Designing a nanobody against a bacterial nucleotidyltransferase domain protein

Target sequence: MNRVDNIIRTIASEFHQIFDVNVSLLLFGSRANNTASQYSDIDLAIQHTQELDGNKMRKFQNFIDNMPTLYSVDLLDINDASAELKKQINHSSILL

Starting nanobody sequence: QVQLQESGGGLVQPGGSLRLSCAASGSTSGIIMMGWYRQVPGKERELVATIYRDGSTFFADSARGRFTISRGNAKNTVYLQMNNLKPEDTAVYYCWSFSVGDGVELTWGQGTQVTVSS

The predicted pose of the binder on its target:
């Protein structure tokens, strides 16, 4: 099993406990396109069409910020991403 | 709230073994991860090992291949088996638990000294 799979699975599990099915979590960047090194960042994007519940977002961000791990976990709201980054995410992301 | 009770530290010669224990009590149903950090005086804490609710594990490179982490039958006690100990493993080892519920709670134990010296 990949060394990072358990941390990604744990994050995805907590995400799905907090948010409804209308909100998606995407893995993107080097770990999504097989270019990751051993300690590459874990790049995550939240995909949503309606405004996010601020309390749920704070809860999830707090979970990410406080989770013990060697990996840097970066969380992005896809609607805040540049057009170039949105294209990258749409091309090579993994739905979690 | 979660309370952690550590034990098992001590003095051992290079190449020796120690087993650390950490028992969690209190509001343990929300715990999703447990593990150990270690700290050498004057340095930042270093993650050593993690065990997840599903039983999967993670080890820092310095520990991989020499250490194992496991749970007791009740899943509220975690063990760190340390083999082939080296002087650079000398540190205070802190058990920690990470729980989720209404919010997150990261709890630390009191620390137990491990000294590897000839």
């Amino acid at each position: 099993m990949n060394r990072v799979d358990n941390i990604i699975r744990t994050i995805a599990s907590e995400f799905h406990q907090i948010f409804d099915v209308n909100v998606s979590l995407l893995l993107f960047g080097s770990r999504a396109n097989n270019t990751a090194s051993q300690y590459s960042d874990i790049d995550l994007a939240i995909q949503h069409t309606q405004e996010l519940d601020g309390n749920k977002m704070r809860k999830f961000q707090n979970f990410i910020d406080n989770m013990p791990t060697l990996y840097s976990v970066d969380l992005l709201d896809i609607n805040d991403a540049s057009a170039e980054l949105k294209k990258q995410i749409n091309h090579s992301s993994i739905l979690l | 709230q979660v309370q952690l009770q550590e034990s098992g530290g001590g003095l051992v010669q290079p190449g020796g073994s120690l087993r650390l224990s950490c028992a969690a009590s209190g509001s343990t149903s929300g715990i999703i991860m447990m593990g150990w950090y270690r700290q050498v005086p004057g340095k930042e804490r270093e993650l050593v090992a993690t065990i997840y609710r599903d039983g999967s594990t993670f080890f820092a490179d310095s520990a991989r291949g020499r250490f194992t982490i496991s749970r007791g039958n009740a899943k509220n006690t975690v063990y760190l088996q340390m083999n082939n100990l080296k002087p650079e493993d000398t540190a205070v080892y802190y058990c920690w638990s990470f729980s989720v519920g209404d919010g997150v709670e990261l709890t630390w134990g009191q620390g137990t000294q491990v000294t590897v010296s000839s």

The target is a bacterial polymerase beta nucleotidyltransferase domain-containing protein, or possibly one domain of it. Residues are numbered sequentially along each chain, without an antibody numbering scheme. All structures and outcomes here are computed predictions, unconfirmed by experiment.

The site has two main parts. Target Phe63 and Asn66, in a helix, and Met67 and Pro68, in the following loop, form a largely nonpolar patch that meets the nanobody's CDR1 and CDR3 binding loops. A more polar stretch, including target Arg3, Asn6 and Arg9, faces CDR2, with target Leu70 and Tyr71 alongside.

Each variant adds one mutation to the reference, meaning the best design so far, and is compared with it. The starting nanobody is the first reference.

1. Q: Binder Tyr52, in CDR2, rests against target Asn6, Ile7 and Thr10. What does Tyr52Arg do? A: The modelled interaction gets much weaker, and the prediction finds no reliable binding arrangement. A flexible, charged side chain probably cannot replace the aromatic ring against this helix.

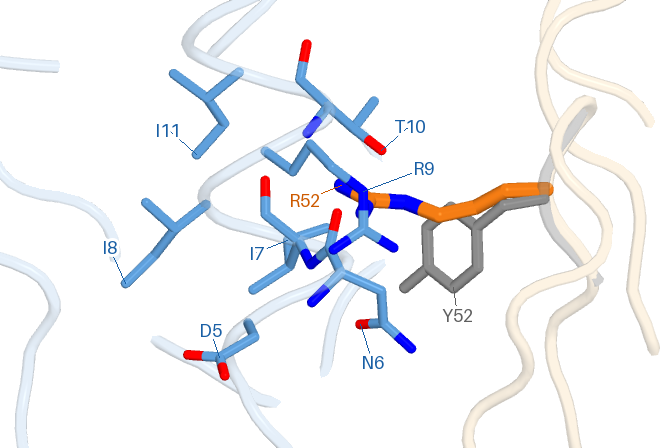
Tyr52Arg is overlaid on the reference pose, with the old side chain in gray, the new one in orange and target residues, including Asn6, Ile7, Arg9 and Thr10, in blue. Here and below, any dashes link polar atoms that lie close in one sampled model; the text follows the consensus of the predictions, so the two can differ.

2. Q: Binder Phe59, in CDR2, hydrogen-bonds to target Arg3 through its backbone. How does Phe59Asp fare? A: It comes out about level in the prediction, so the reference stays. Asp59 makes the same backbone bond, which suggests that the side chain matters little here.

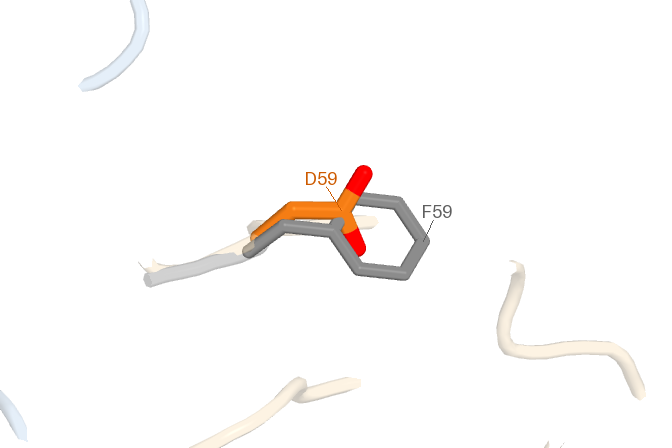
Phe59Asp is shown close up, with no target residue near enough to be drawn.

3. Q: Binder Trp96, in CDR3, lies against target Pro68. What follows from Trp96Tyr? A: The modelled interaction gets stronger, and this variant becomes the reference. Tyr96 also touches Pro68. Aromatic faces pair well with proline rings, and the smaller ring may fit more comfortably, though the unchanged contact does not explain the gain.

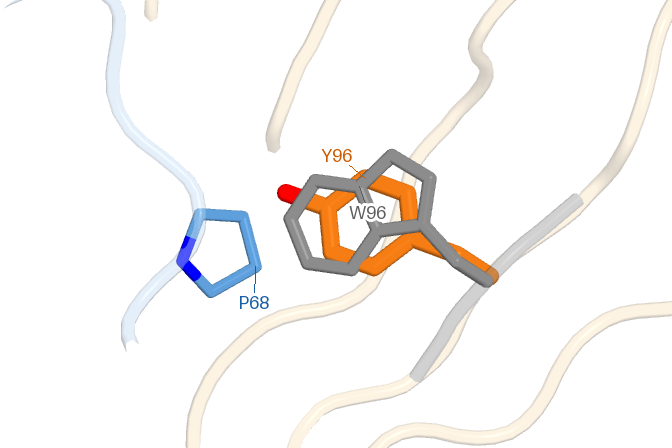
Trp96Tyr is shown beside target Pro68.

4. Q: In CDR1, binder Met33 touches target Met67 and Pro68. What happens with the similarly nonpolar Met33Ile? A: The variant falls far behind in the prediction, and its placement on the target is uncertain. Isoleucine branches near the backbone and may be unable to follow the surface as flexible methionine does.

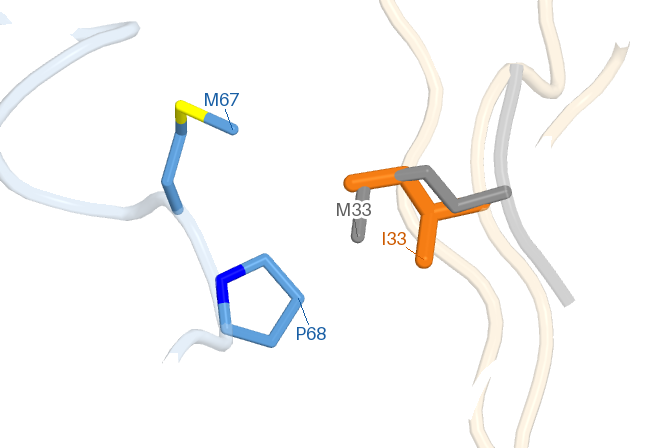
Met33Ile appears with target Met67 and Pro68.

5. Q: In the current reference, binder Tyr52 contacts target Asn6 and Thr10. What is the effect of Tyr52Asp? A: The modelled interaction weakens sharply, leaving no dependable pose. Both charges now fare poorly here, which points to the lost ring more than to the sign of the charge.

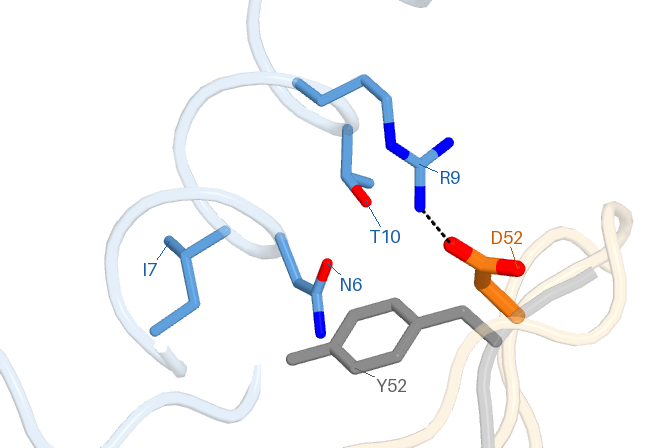
Tyr52Asp is drawn among target Asn6, Ile7, Arg9 and Thr10.

6. Q: Binder Val104, in CDR3, sits against target Phe63 and Asn66. How does Val104Glu compare? A: It comes out far behind, and the prediction cannot place it with confidence. A likely cost is putting a carboxylate, which prefers water, where a small nonpolar group covers the target's phenyl ring.

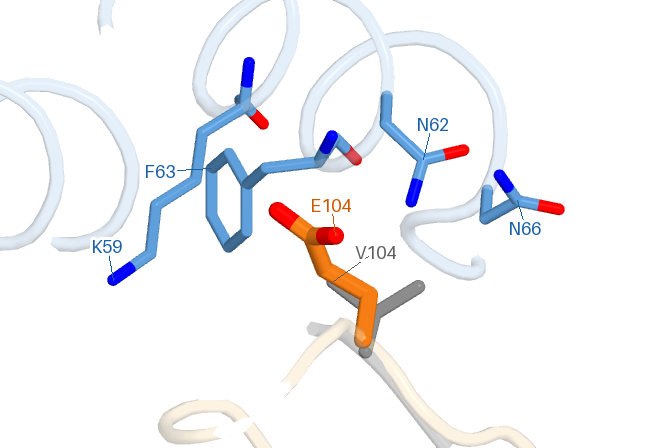
Val104Glu is overlaid on the reference pose near target Lys59, Asn62, Phe63 and Asn66.

7. Q: Binder Tyr96 meets target Pro68. Where does Tyr96Asn leave the design? A: The modelled interaction becomes far weaker, and no trustworthy complex emerges. Tryptophan and tyrosine both offer the proline a broad aromatic face, which a short polar amide presumably cannot imitate.

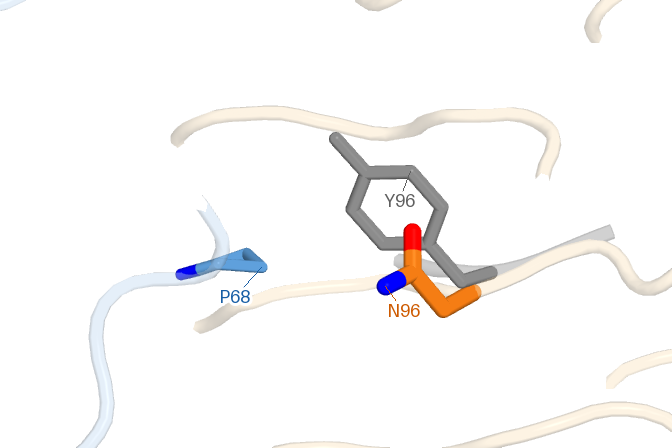
Tyr96Asn is shown next to target Pro68.

8. Q: Binder Phe98, in CDR3, touches target Phe63, Asn66, Met67 and Pro68. What does Phe98Val bring? A: A large setback in the prediction, with the binding geometry unresolved. Valine is still nonpolar but is probably too short to span both the helix and the adjoining loop.

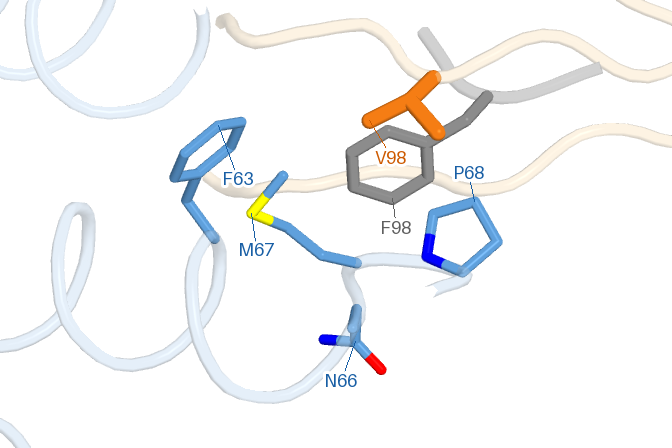
Phe98Val appears with target Phe63, Asn66, Met67 and Pro68.

9. Q: Binder Met33 lies against target Met67 and Pro68. What if Met33Phe puts a ring there? A: The modelled interaction gets much weaker, and the nanobody has no well-defined position. Taken with the isoleucine result, this suggests that the space suits a slim, flexible chain and that nonpolar character alone is insufficient.

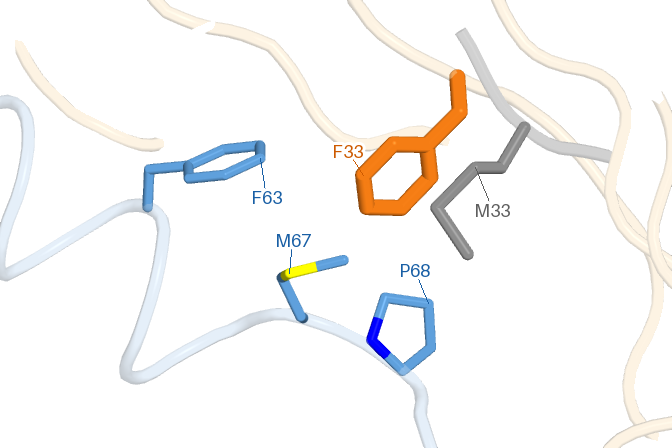
Met33Phe is drawn with target Phe63, Met67 and Pro68.

10. Q: Phe98Gly removes the binder side chain that reaches target Phe63, Asn66, Met67 and Pro68. How does the prediction respond? A: The variant lands far behind, without a credible pose. Glycine probably leaves the nonpolar patch uncovered and may also loosen CDR3.

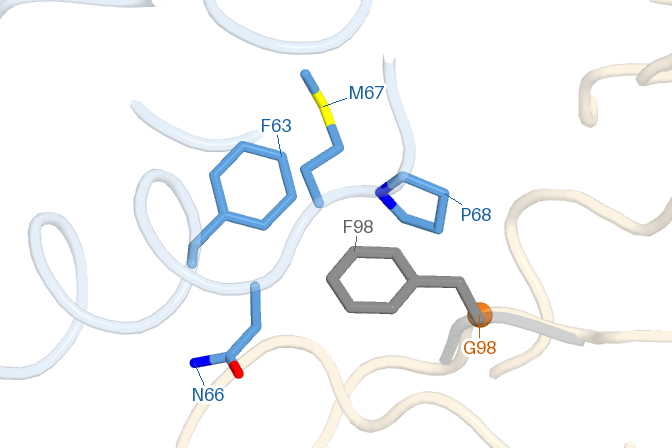
Phe98Gly is overlaid on the reference pose beside target Phe63, Asn66, Met67 and Pro68.

11. Q: Binder Phe58, in CDR2, contacts target Arg3, Leu70 and Tyr71. What comes of Phe58Val? A: The modelled interaction is essentially unchanged, and the mutation is not carried forward. Val58 keeps only the Leu70 contact, while binder framework residue Leu47 gains one with target Thr69. The ring appears dispensable, perhaps in part because the new contact offsets its loss.

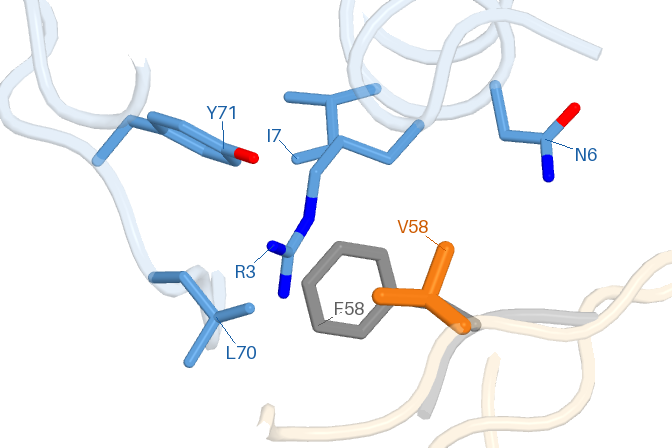
Phe58Val is shown among target Arg3, Asn6, Ile7, Leu70 and Tyr71.

12. Q: Phe58Tyr adds a hydroxyl to that same binder ring, beside target Arg3, Leu70 and Tyr71. What is the result? A: The variant trails far behind in the prediction, with no reliable contacts to explain why. Since valine is tolerated, one possibility is that the lengthened rigid ring has too little room.

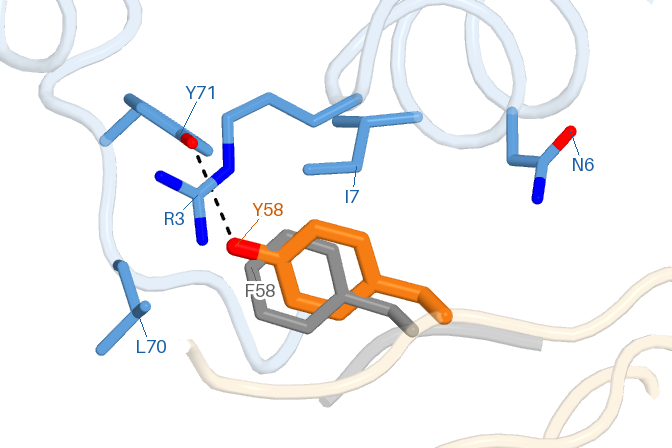
Phe58Tyr appears with target Arg3, Asn6, Ile7, Leu70 and Tyr71.

13. Q: Binder Phe98 covers target Phe63, Asn66, Met67 and Pro68. How does Phe98Leu, which keeps a sizeable nonpolar side chain, perform? A: The modelled interaction is again much weaker, and the pose is uncertain. Leucine reaches farther than valine, so the position seems to need the flat shape or full extent of the ring.

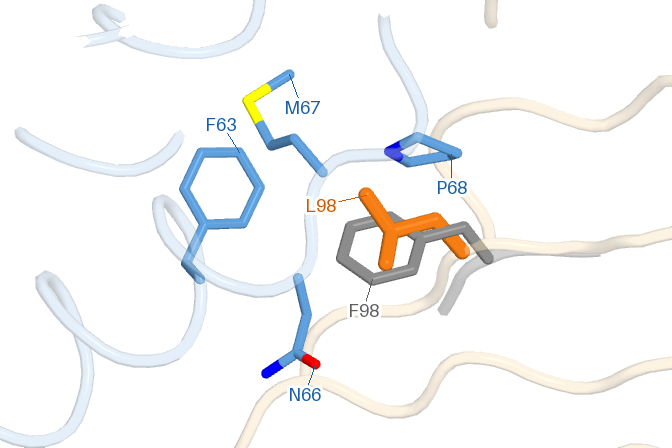
Phe98Leu is drawn against target Phe63, Asn66, Met67 and Pro68.

14. Q: What about Phe98Thr, which replaces the binder's ring on that same patch with a small, hydroxyl-bearing side chain? A: It finishes far behind in the prediction, and no convincing arrangement is found. Threonine could in principle hydrogen-bond to target Asn66, but like valine, glycine and leucine it lacks the aromatic surface that seems to matter.

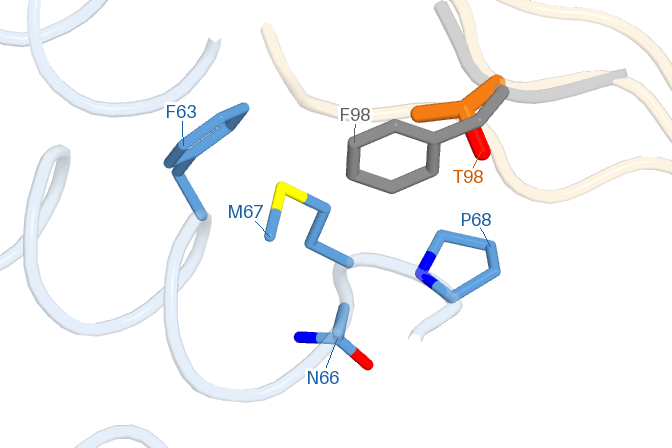
Phe98Thr is overlaid on the reference pose with target Phe63, Asn66, Met67 and Pro68.

15. Q: Binder Phe58 rests against target Arg3, Leu70 and Tyr71. What does Phe58Gln do? A: It comes out ahead in the prediction and becomes the reference, joining Trp96Tyr. Gln58 hydrogen-bonds to target Asn6 and the backbone of Arg3, and lies against Asn6 and Ile7. Binder Leu47 gains contact with target Thr69, while binder Phe59 loses its backbone bond to Arg3. The valine variant also gains the Thr69 contact without improving, so the likelier benefit is a flexible amide reaching polar partners that valine and the rigid rings cannot satisfy.

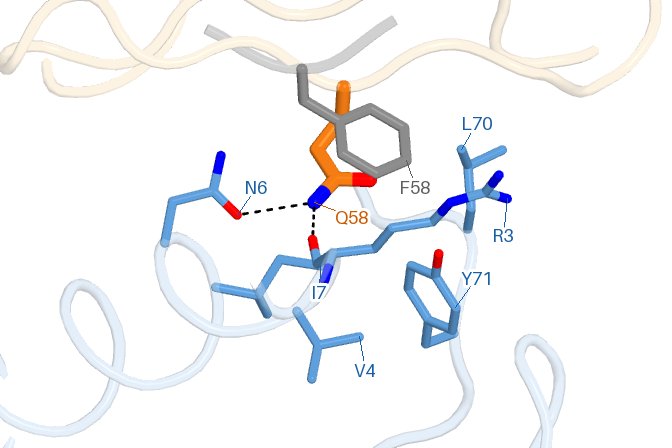
Phe58Gln is shown with target Arg3, Val4, Asn6, Ile7, Leu70 and Tyr71.

16. Q: In this reference, binder Ser56 in CDR2 touches and hydrogen-bonds to target Asn6. How does Ser56Asp fare? A: The modelled interaction gets weaker. Asp56 forms a salt bridge with target Arg9 in place of the Asn6 contacts, and binder Gln58 also loses its hold on Asn6 while picking up target Leu70. The new charge pair apparently does not repay the disruption around Asn6.

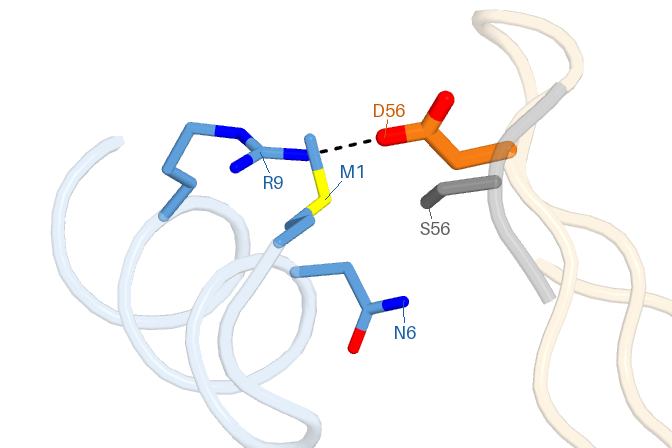
Ser56Asp appears beside target Met1, Asn6 and Arg9.

17. Q: Binder Tyr52 now leans on target Asn6. What happens with the uncharged replacement Tyr52Thr? A: The variant drops far behind in the prediction. Thr52 only grazes target Thr10, and binder Gln58 loses its bond to the target's Arg3 backbone along with its Asn6 contacts. As with arginine and aspartate, the missing ring is the likely cause, and it may help position the rest of CDR2.

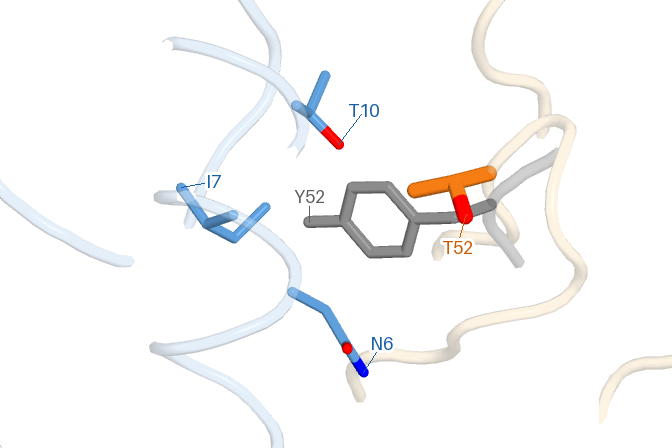
Tyr52Thr is drawn with target Asn6, Ile7 and Thr10.

18. Q: Binder Asp54, in CDR2, forms a salt bridge with target Arg9. What is the effect of Asp54Ser? A: The modelled interaction weakens. Ser54 makes no lasting contact with the target. Binder Ser56 no longer nestles against target Asn6, and binder Gln58 trades its Asn6 contacts for one with target Leu70. The salt bridge probably contributes directly and also steadies the loop.

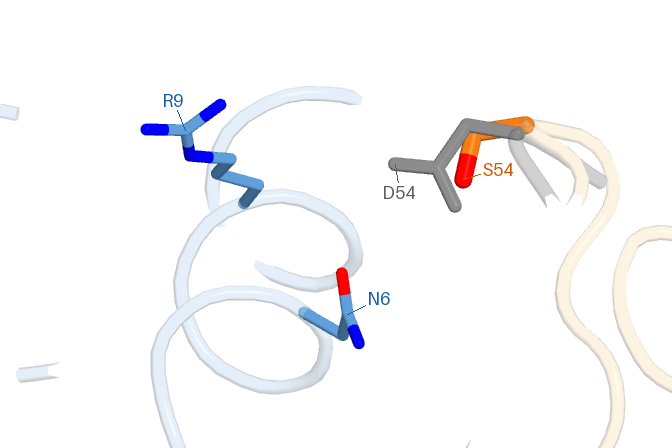
Asp54Ser is shown near target Asn6 and Arg9.

The best design overall is variant 15, carrying Trp96Tyr and Phe58Gln. It comes out far ahead of the starting nanobody in the prediction, and its interface is modelled with moderate confidence.

Final sequence: QVQLQESGGGLVQPGGSLRLSCAASGSTSGIIMMGWYRQVPGKERELVATIYRDGSTQFADSARGRFTISRGNAKNTVYLQMNNLKPEDTAVYYCYSFSVGDGVELTWGQGTQVTVSS

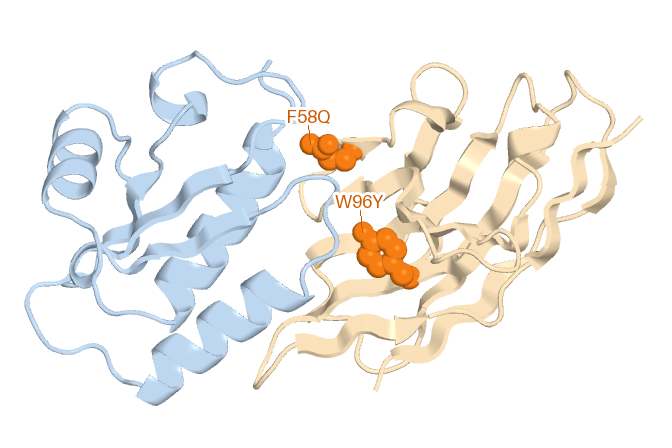
The whole final complex is shown with the target in pale blue, the binder in pale orange and the Trp96Tyr and Phe58Gln side chains as orange spheres.

On the patch formed by target Phe63, Asn66, Met67 and Pro68, the predictions favor closely fitted, largely nonpolar binder side chains: phenylalanine at 98, flexible methionine at 33, tyrosine at 96 and valine at 104. They disfavor shrinking Phe98, putting a branched or aromatic residue at 33, a short amide at 96 or a negative charge at 104.

Along the target's first helix, they favor a polar network supported by a ring. Binder Gln58 and Ser56 hydrogen-bond to target Asn6, binder Tyr52 rests against it, and binder Asp54 pairs with target Arg9. Binder position 59 tolerates aspartate, and 58 tolerates valine but not tyrosine. The changes to avoid here are those that remove the Tyr52 ring or the Asp54 charge, or that give up the contacts around target Asn6, even in exchange for another salt bridge.